# A nanobody against a Hoeflea sulfurtransferase

The target is a rhodanese-related sulfurtransferase from Hoeflea, or possibly one domain of it. The site is a surface of helices and loops that mixes hydrophobic and charged side chains.

Target sequence: MYWKQTRRQFLGAAAMLMITPHPAAASGLRDVTPRDAYEALETDPSIVVLDIRTPFEFKRGHIEGAINIDFYAKDFADRIMALEPGRTYVMYCHAGGRSHALMRAFTRTDFKDVMHIPAGFSGWRRERLPYVR

Starting nanobody: EVQLQASGGGLVQPGGSLRLSCAASGITVSDYVFSWYRQAPGKQREVVATIITASFAYYQDSVEGRFTISRDMAKNTVYLQMNSLKPEDTAVYFCNAVSLEDPSDEYWGQGTQVTVSS

Backbone model:
Amino acid sequence: MYWKQTRRQFLGAAAMLMITPHPAAASGLRDVTPRDAYEALETDPSIVVLDIRTPFEFKRGHIEGAINIDFYAKDFADRIMALEPGRTYVMYCHAGGRSHALMRAFTRTDFKDVMHIPAGFSGWRRERLPYVR
Amino acid sequence: EVQLQASGGGLVQPGGSLRLSCAASGITVSDYVFSWYRQAPGKQREVVATIITASFAYYQDSVEGRFTISRDMAKNTVYLQMNSLKPEDTAVYFCNAVSLEDPSDEYWGQGTQVTVSS
Repeated sequence: MYWKQTRRQFLGAAAMLMITPHPAAASGLRDVTPRDAYEALETDPSIVVLDIRTPFEFKRGHIEGAINIDFYAKDFADRIMALEPGRTYVMYCHAGGRSHALMRAFTRTDFKDVMHIPAGFSGWRRERLPYVR
Repeated sequence: EVQLQASGGGLVQPGGSLRLSCAASGITVSDYVFSWYRQAPGKQREVVATIITASFAYYQDSVEGRFTISRDMAKNTVYLQMNSLKPEDTAVYFCNAVSLEDPSDEYWGQGTQVTVSS
């Protein structure tokens, strides 16, 4: 409640110059809503969409442009570690269990910019966001 | 009822080895992400090893190359093989399981003491 008591106006150009540019701007290992992920994808076409569901789940519907790396495949770790760690990712599974496990692994790696959708593809569909087959 | 039974701790000299066991009942180990945590006196509990799948495990930097997490599906048990033990590995070790379907479904074992001392 108190946090909302006043909207702080942003200081002028000097305040912008005093804000240290961060080299991983708007980055980090973080949870996002399906809506926020969708808006990020609309803004930045360079974001890699990572779907860690099974091929069967993927074929029944997935986020447009997603690459599929099956969490249960014997080569899952090799394929994940072959990804470019410097890229920005949106990553999801069906309902958050598998993707949560991968996010824990990412804290031990060079991956620095991952938007995790804990609501998964099921949450994506609940928000009626666009998807492909 | 879900239970995780951790065992295998003990007193060893530096350079020695121990194998910790986490026997699971009420769940199947392949449906869960298993981790070993440790807590040294006066320190916060920290993760030392995690196994996500049969082929995907990761380790804290200080134990990588010395510790190996594995699982035996027939015995429904997760292991931590600890080699080249150092005094700084002295801690109470705990196993932890988090469901691959529901991350709020989490279980902890009782601790097993590991003491590395000459």

On the target, the site runs mainly from F71 to M81 and from H94 to T109. Numbering is sequential along each chain, not by an antibody scheme. Every structure and binding outcome here is a model's prediction, not a measurement. Each trial mutates the nanobody and compares it with the reference, the best design so far.

## CDR2 and the hydrophobic patch

Q: What happens when F56W enlarges an aromatic residue in CDR2?

A: The modelled interaction gets stronger. F56 lies against the target's F76, A77 and A105; tryptophan keeps these and also reaches I80, M81 and L102. The larger ring probably fills this hydrophobic patch better, although the binder's I52 loses its contact with target F71. F56W enters the reference.

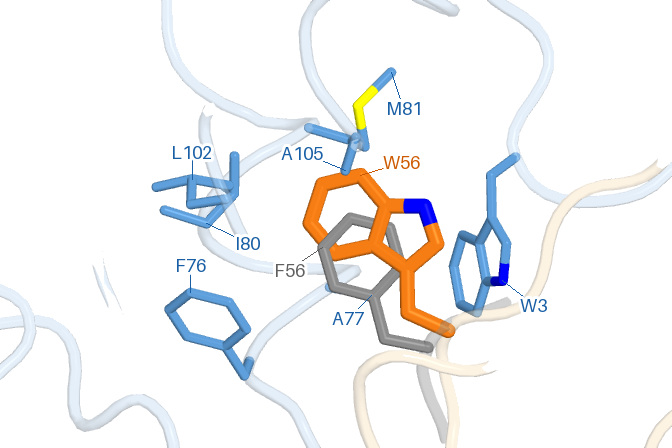
F56W among target F76, A77, I80, M81, L102 and A105, with the old side chain gray, the new one orange and the target blue. Dashes in these pictures mark polar contacts in a single prediction; the description keeps to bonds found in a majority of the models.

Q: How does I52L, also in CDR2, compare?

A: Predicted affinity is higher, and the mutation is kept. Isoleucine here rests only on the target's A101, whereas leucine covers both A101 and F71. The two are the same size, so moving the branch outward seems to suit this spot.

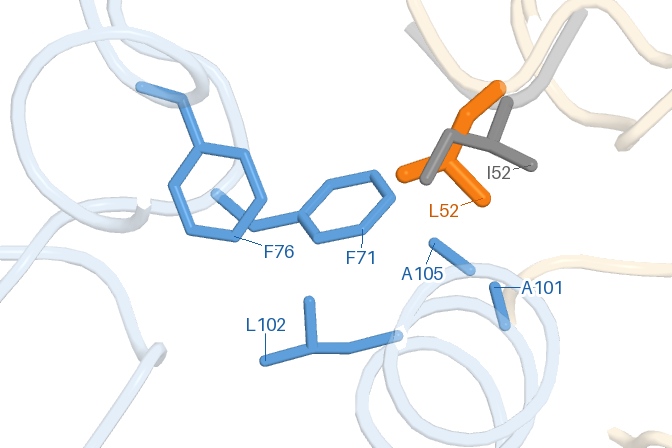
I52L beside target F71, F76 and A101.

## The three loops over the center of the site

Q: What comes of V33D/L52W/Y58V/S99Q, spread over all three CDRs?

A: The variant falls far behind in the prediction, and the model cannot place it reliably. In the reference, L52 sits on the target's F71 and A101, and Y58 on A105 and R108; V33 only grazes A101 and R104, as S99 does G97. Crowding at 52, lost surface at 58 or a poorly placed charge at 33 could each matter, but none is isolated.

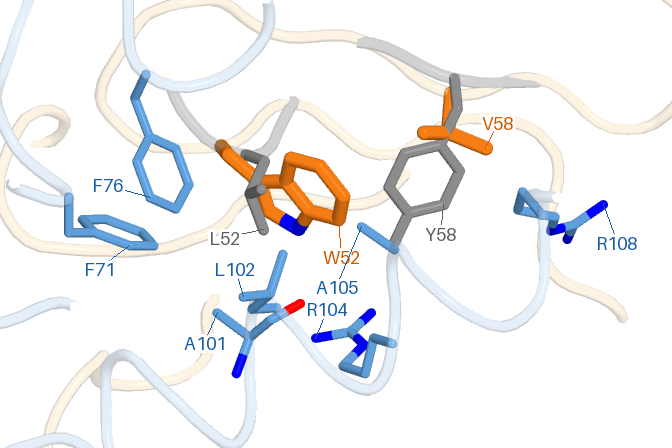
L52W and Y58V laid onto the reference pose, near target F71, A101, A105 and R108.

Q: And S35I/L52S/V98I/P103F, another set touching every CDR?

A: By the model, it is far less likely to bind, and no dependable pose emerges. It removes the hydrogen bond from S35 to target R104 and the hydrophobic side chain at 52. It also enlarges V98, which skims R104, and puts a bulky ring where P103 fits against the target's G96, G97 and H100. Any of these could contribute.

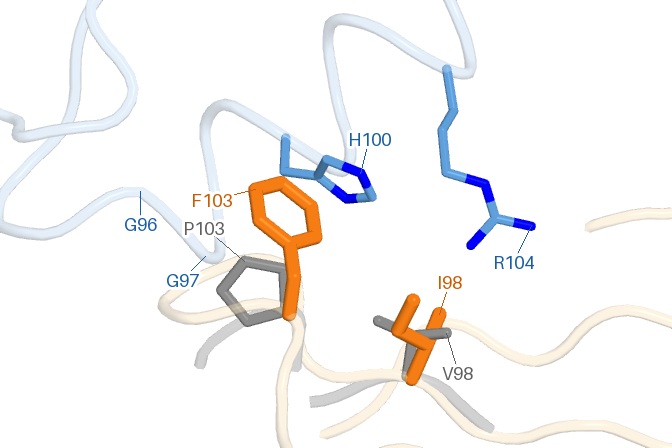
P103F and V98I laid onto the reference pose, near target G96, G97, H100 and R104.

Q: What does L100F do in CDR3?

A: Predicted affinity drops sharply, with no trustworthy pose. L100 nestles against the target's F71 and R98 and forms a backbone-to-backbone hydrogen bond with R98. A rigid, wider ring may not fit while the two backbones stay that close.

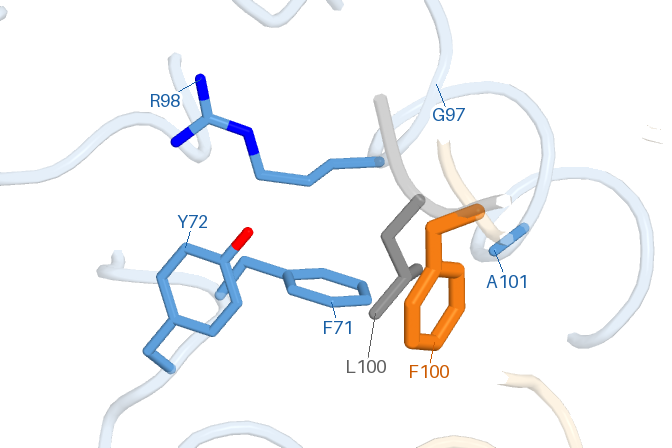
L100F near target F71, Y72, G97 and R98.

Q: How does L52A fare in CDR2?

A: The modelled interaction gets much weaker, and the binder's placement becomes uncertain. Alanine is probably too short to span the target's F71 and A101 as leucine does. Since this mutation alone is so costly, shortening 52 to serine might also account for the previous four-mutation result.

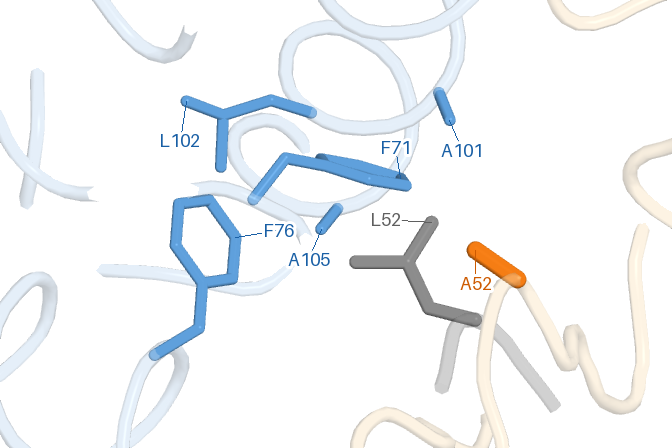
L52A beside target F71 and A101.

## R104 and the rim of the site

Q: What is the effect of S35Y/S55N, in CDR1 and CDR2?

A: The pair comes out ahead in the prediction and joins the reference. Y35 trades serine's hydrogen bond to target R104 for packing against it, while the binder's framework Y37 regains a hydrogen bond to that arginine. N55 bonds to the backbone of target K74, as serine does. Aromatic rings pair well with arginine, making Y35 a plausible contributor, but the two mutations are not separated here.

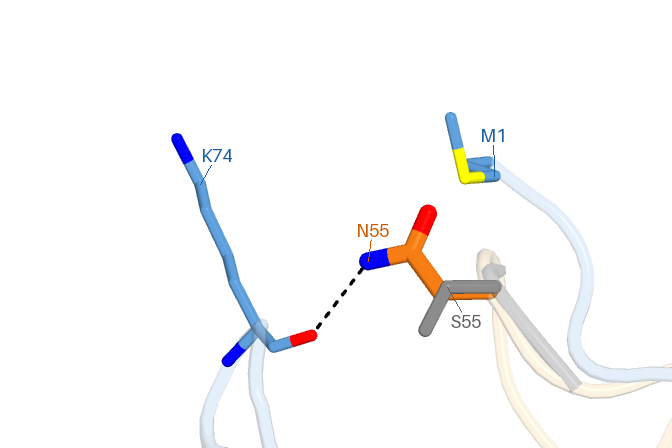
S55N near target K74 and M1.

Q: Where does Y35F/Y59E, in the same two loops, leave the design?

A: Far behind, according to the prediction. F35 still lies against target R104, and the backbone at 59 still bonds to R108. The binder's E101 gains a salt bridge with target R98 but nears the like-charged E57, and W56 loses M81. The missing hydroxyl at 35, the new charge at 59 or both may be responsible.

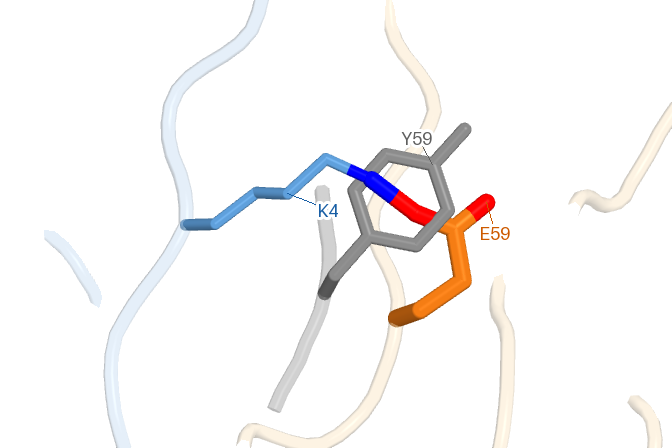
Y59E near target K4.

Q: What follows from Y58L in CDR2?

A: Predicted affinity is lower. Y58 covers the target's A105 and R108 and hydrogen-bonds to the A105 backbone. Leucine keeps only the packing on A105, and the binder's W56 loses its own contact there. The position seems to benefit from tyrosine's reach and perhaps its hydroxyl.

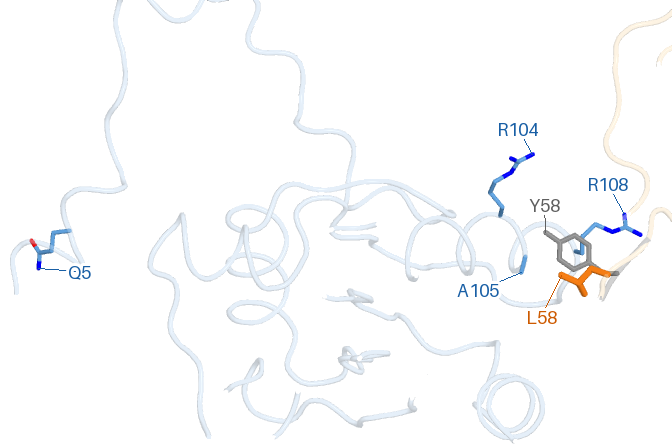
Y58L beside target R104, A105 and R108.

Q: What about L52M/E101Q, in CDR2 and CDR3?

A: The modelled interaction is essentially unchanged, so the reference stays. Methionine keeps the target's F71 and A101 and adds F76 and A105. Q101, like the glutamate, only brushes A95 and G97, and now Y72 too. A flexible hydrophobic chain appears acceptable at 52, though its extra contacts bring the pair no net gain.

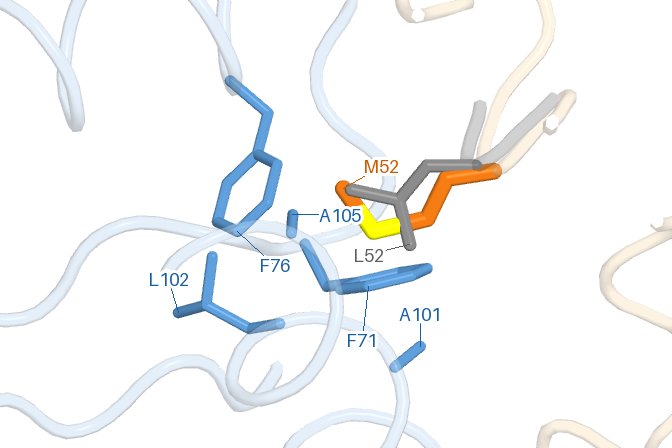
L52M among target F71, F76, A101 and A105.

Q: How does the model judge Y35T/E101D, in CDR1 and CDR3?

A: It finds the variant much less likely to bind. T35 hydrogen-bonds to target R104 in place of tyrosine's packing, while D101 remains marginal near A95 and G97. Losing the ring is the more visible change, though the shorter acid may also matter.

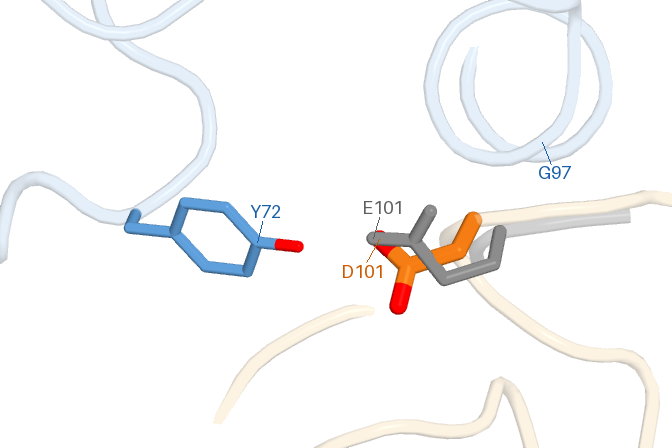
E101D near target Y72 and G97.

Q: What results from Y35E/L52V/A54L/N55E, across CDR1 and CDR2?

A: Predicted affinity is far lower. E35 forms a salt bridge with target R104, but V52 retains only F71, losing A101, and E55 gives up the hydrogen bond to the K74 backbone. Position 54 has no consistent contact either way. Pairing opposite charges evidently does not make up for whatever this set costs.

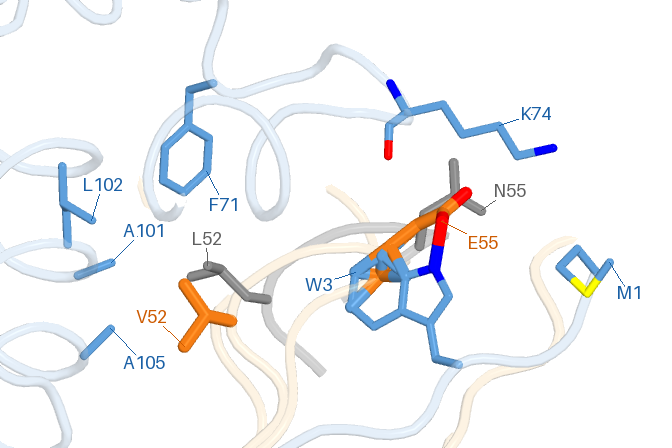
L52V and N55E near target F71, K74 and A101.

## The F71 loop and its surroundings

Q: How does V33A/L52I/T53A/D102Y, involving all three CDRs, perform?

A: The modelled interaction gets stronger, and all four mutations pass into the reference. Y102 rests on target A95, where aspartate only skims G97. I52 now holds both F71 and A101, A53 gives up threonine's packing on F71, and position 33 stays marginal. The binder's N55 gains packing on A77 and hydrogen bonds to its backbone and to D78. The smaller side chains may let the loops settle differently, but no single mutation can take the credit.

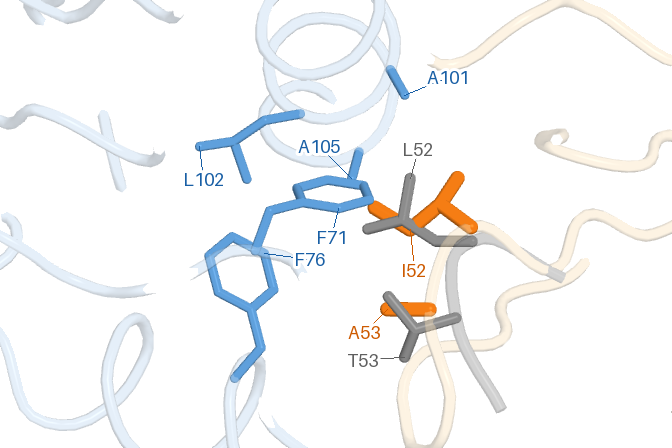
L52I and T53A near target F71, F76 and A101.

Q: What does the model make of Y35W in CDR1?

A: The variant lands well behind, with a large drop in predicted affinity. Tryptophan still lies against target R104, but the binder's I52 comes away from F71. The larger ring may shift the binder at the expense of packing elsewhere.

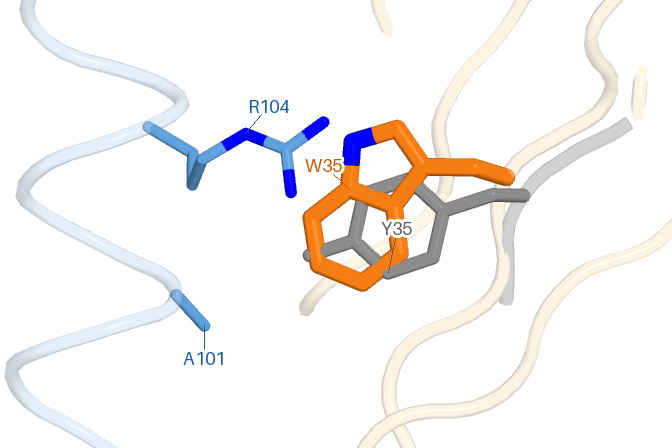
Y35W beside target A101 and R104.

Q: What happens with I52L/W56F/Y58F/L100P, in CDR2 and CDR3?

A: Binding becomes far less likely in the model, which finds no reliable pose. L52 and F56 both appear in earlier references, though F56 covers less of the hydrophobic patch. F58 drops the hydroxyl near target A105 and R108. Proline at 100 removes leucine's packing on F71 and R98 and could disrupt the backbone hydrogen bond, making it a reasonable but unproven suspect.

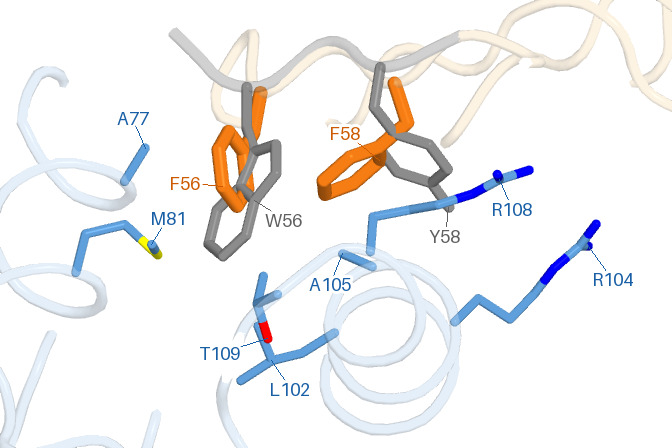
W56F and Y58F laid onto the reference pose, near target A77, M81, A105 and R108.

Q: What does A53P do to CDR2?

A: The modelled interaction weakens greatly. Alanine hardly meets the target's F71 and F76, whereas proline presses on F71 and Y72, and the binder's A54 reaches K74. However, I52 loses A101, and N55 loses its bonds to the K74 and A77 backbones. Proline's constrained backbone probably reshapes the loop.

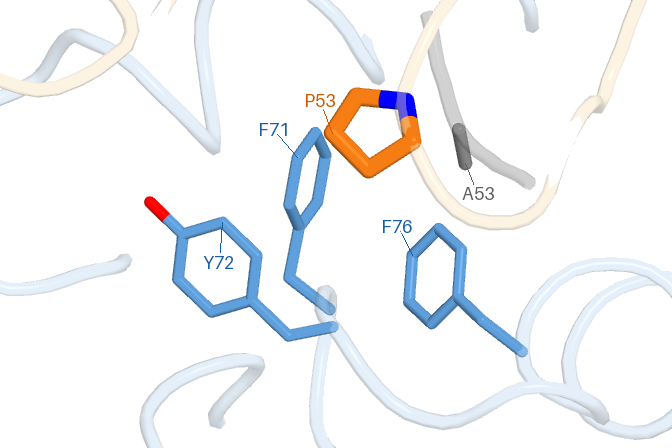
A53P beside target F71, Y72 and F76.

## The contacts at D78 and R104

Q: How does N55D, in CDR2, compare with the reference?

A: Predicted affinity is about level, and N55 stays. Aspartate loses the hydrogen bonds to target D78 and to the K74 and A77 backbones, along with the packing on A77, and merely grazes K74. The contacts do not explain the tie; these bonds may contribute less than they appear to.

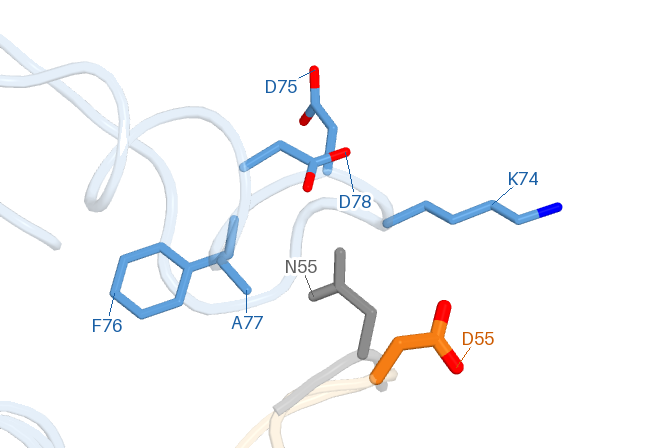
N55D near target K74, A77 and D78.

Q: And what is the outcome of Y35I in CDR1?

A: It comes out behind in the prediction. Isoleucine scarcely reaches target R104, which tyrosine packs against. Hydrophobic character alone seems insufficient here without the ring's length and flat face.

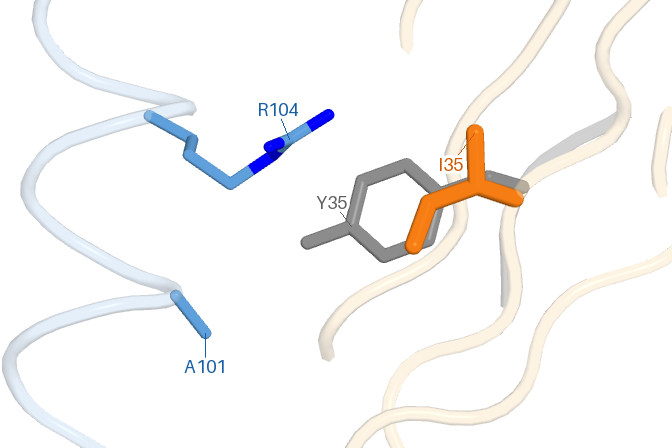
Y35I beside target A101 and R104.

## What the target wants from a binder

The best design overall carries V33A/S35Y/T53A/S55N/F56W/D102Y, with position 52 back at isoleucine. Its predicted affinity is far higher than the starting nanobody's, and the model is confident of its interface.

Final nanobody: EVQLQASGGGLVQPGGSLRLSCAASGITVSDYAFYWYRQAPGKQREVVATIIAANWAYYQDSVEGRFTISRDMAKNTVYLQMNSLKPEDTAVYFCNAVSLEYPSDEYWGQGTQVTVSS

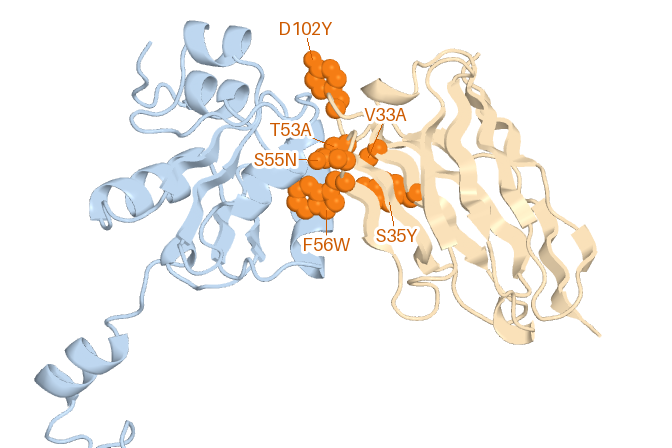
The whole final complex, with the target pale blue, the binder pale orange and side chains that differ from the start as orange spheres.

The predictions favor a hydrophobic center supplied by CDR2. Tryptophan at 56 covers the target's F76, A77, I80, M81, L102 and A105. Position 52 needs a medium-sized hydrophobic chain spanning F71 and A101: leucine, isoleucine or apparently methionine. Tyrosine is preferred to leucine at 58, against A105 and R108.

At target R104, the model favors tyrosine at 35 for packing, with Y37 providing a hydrogen bond. In CDR3, it favors leucine at 100, against F71 and R98, with its backbone bonded to R98. The best design also has an E101 backbone bond to G97, Y102 on A95 and P103 against G96, G97 and H100, though none of these is tested alone. Position 55 accepts asparagine or aspartate.

The predictions argue against alanine at 52, proline at 53, phenylalanine at 100, and tryptophan or isoleucine at 35. They also caution against adding a salt bridge or extra packing when it disturbs the existing fit.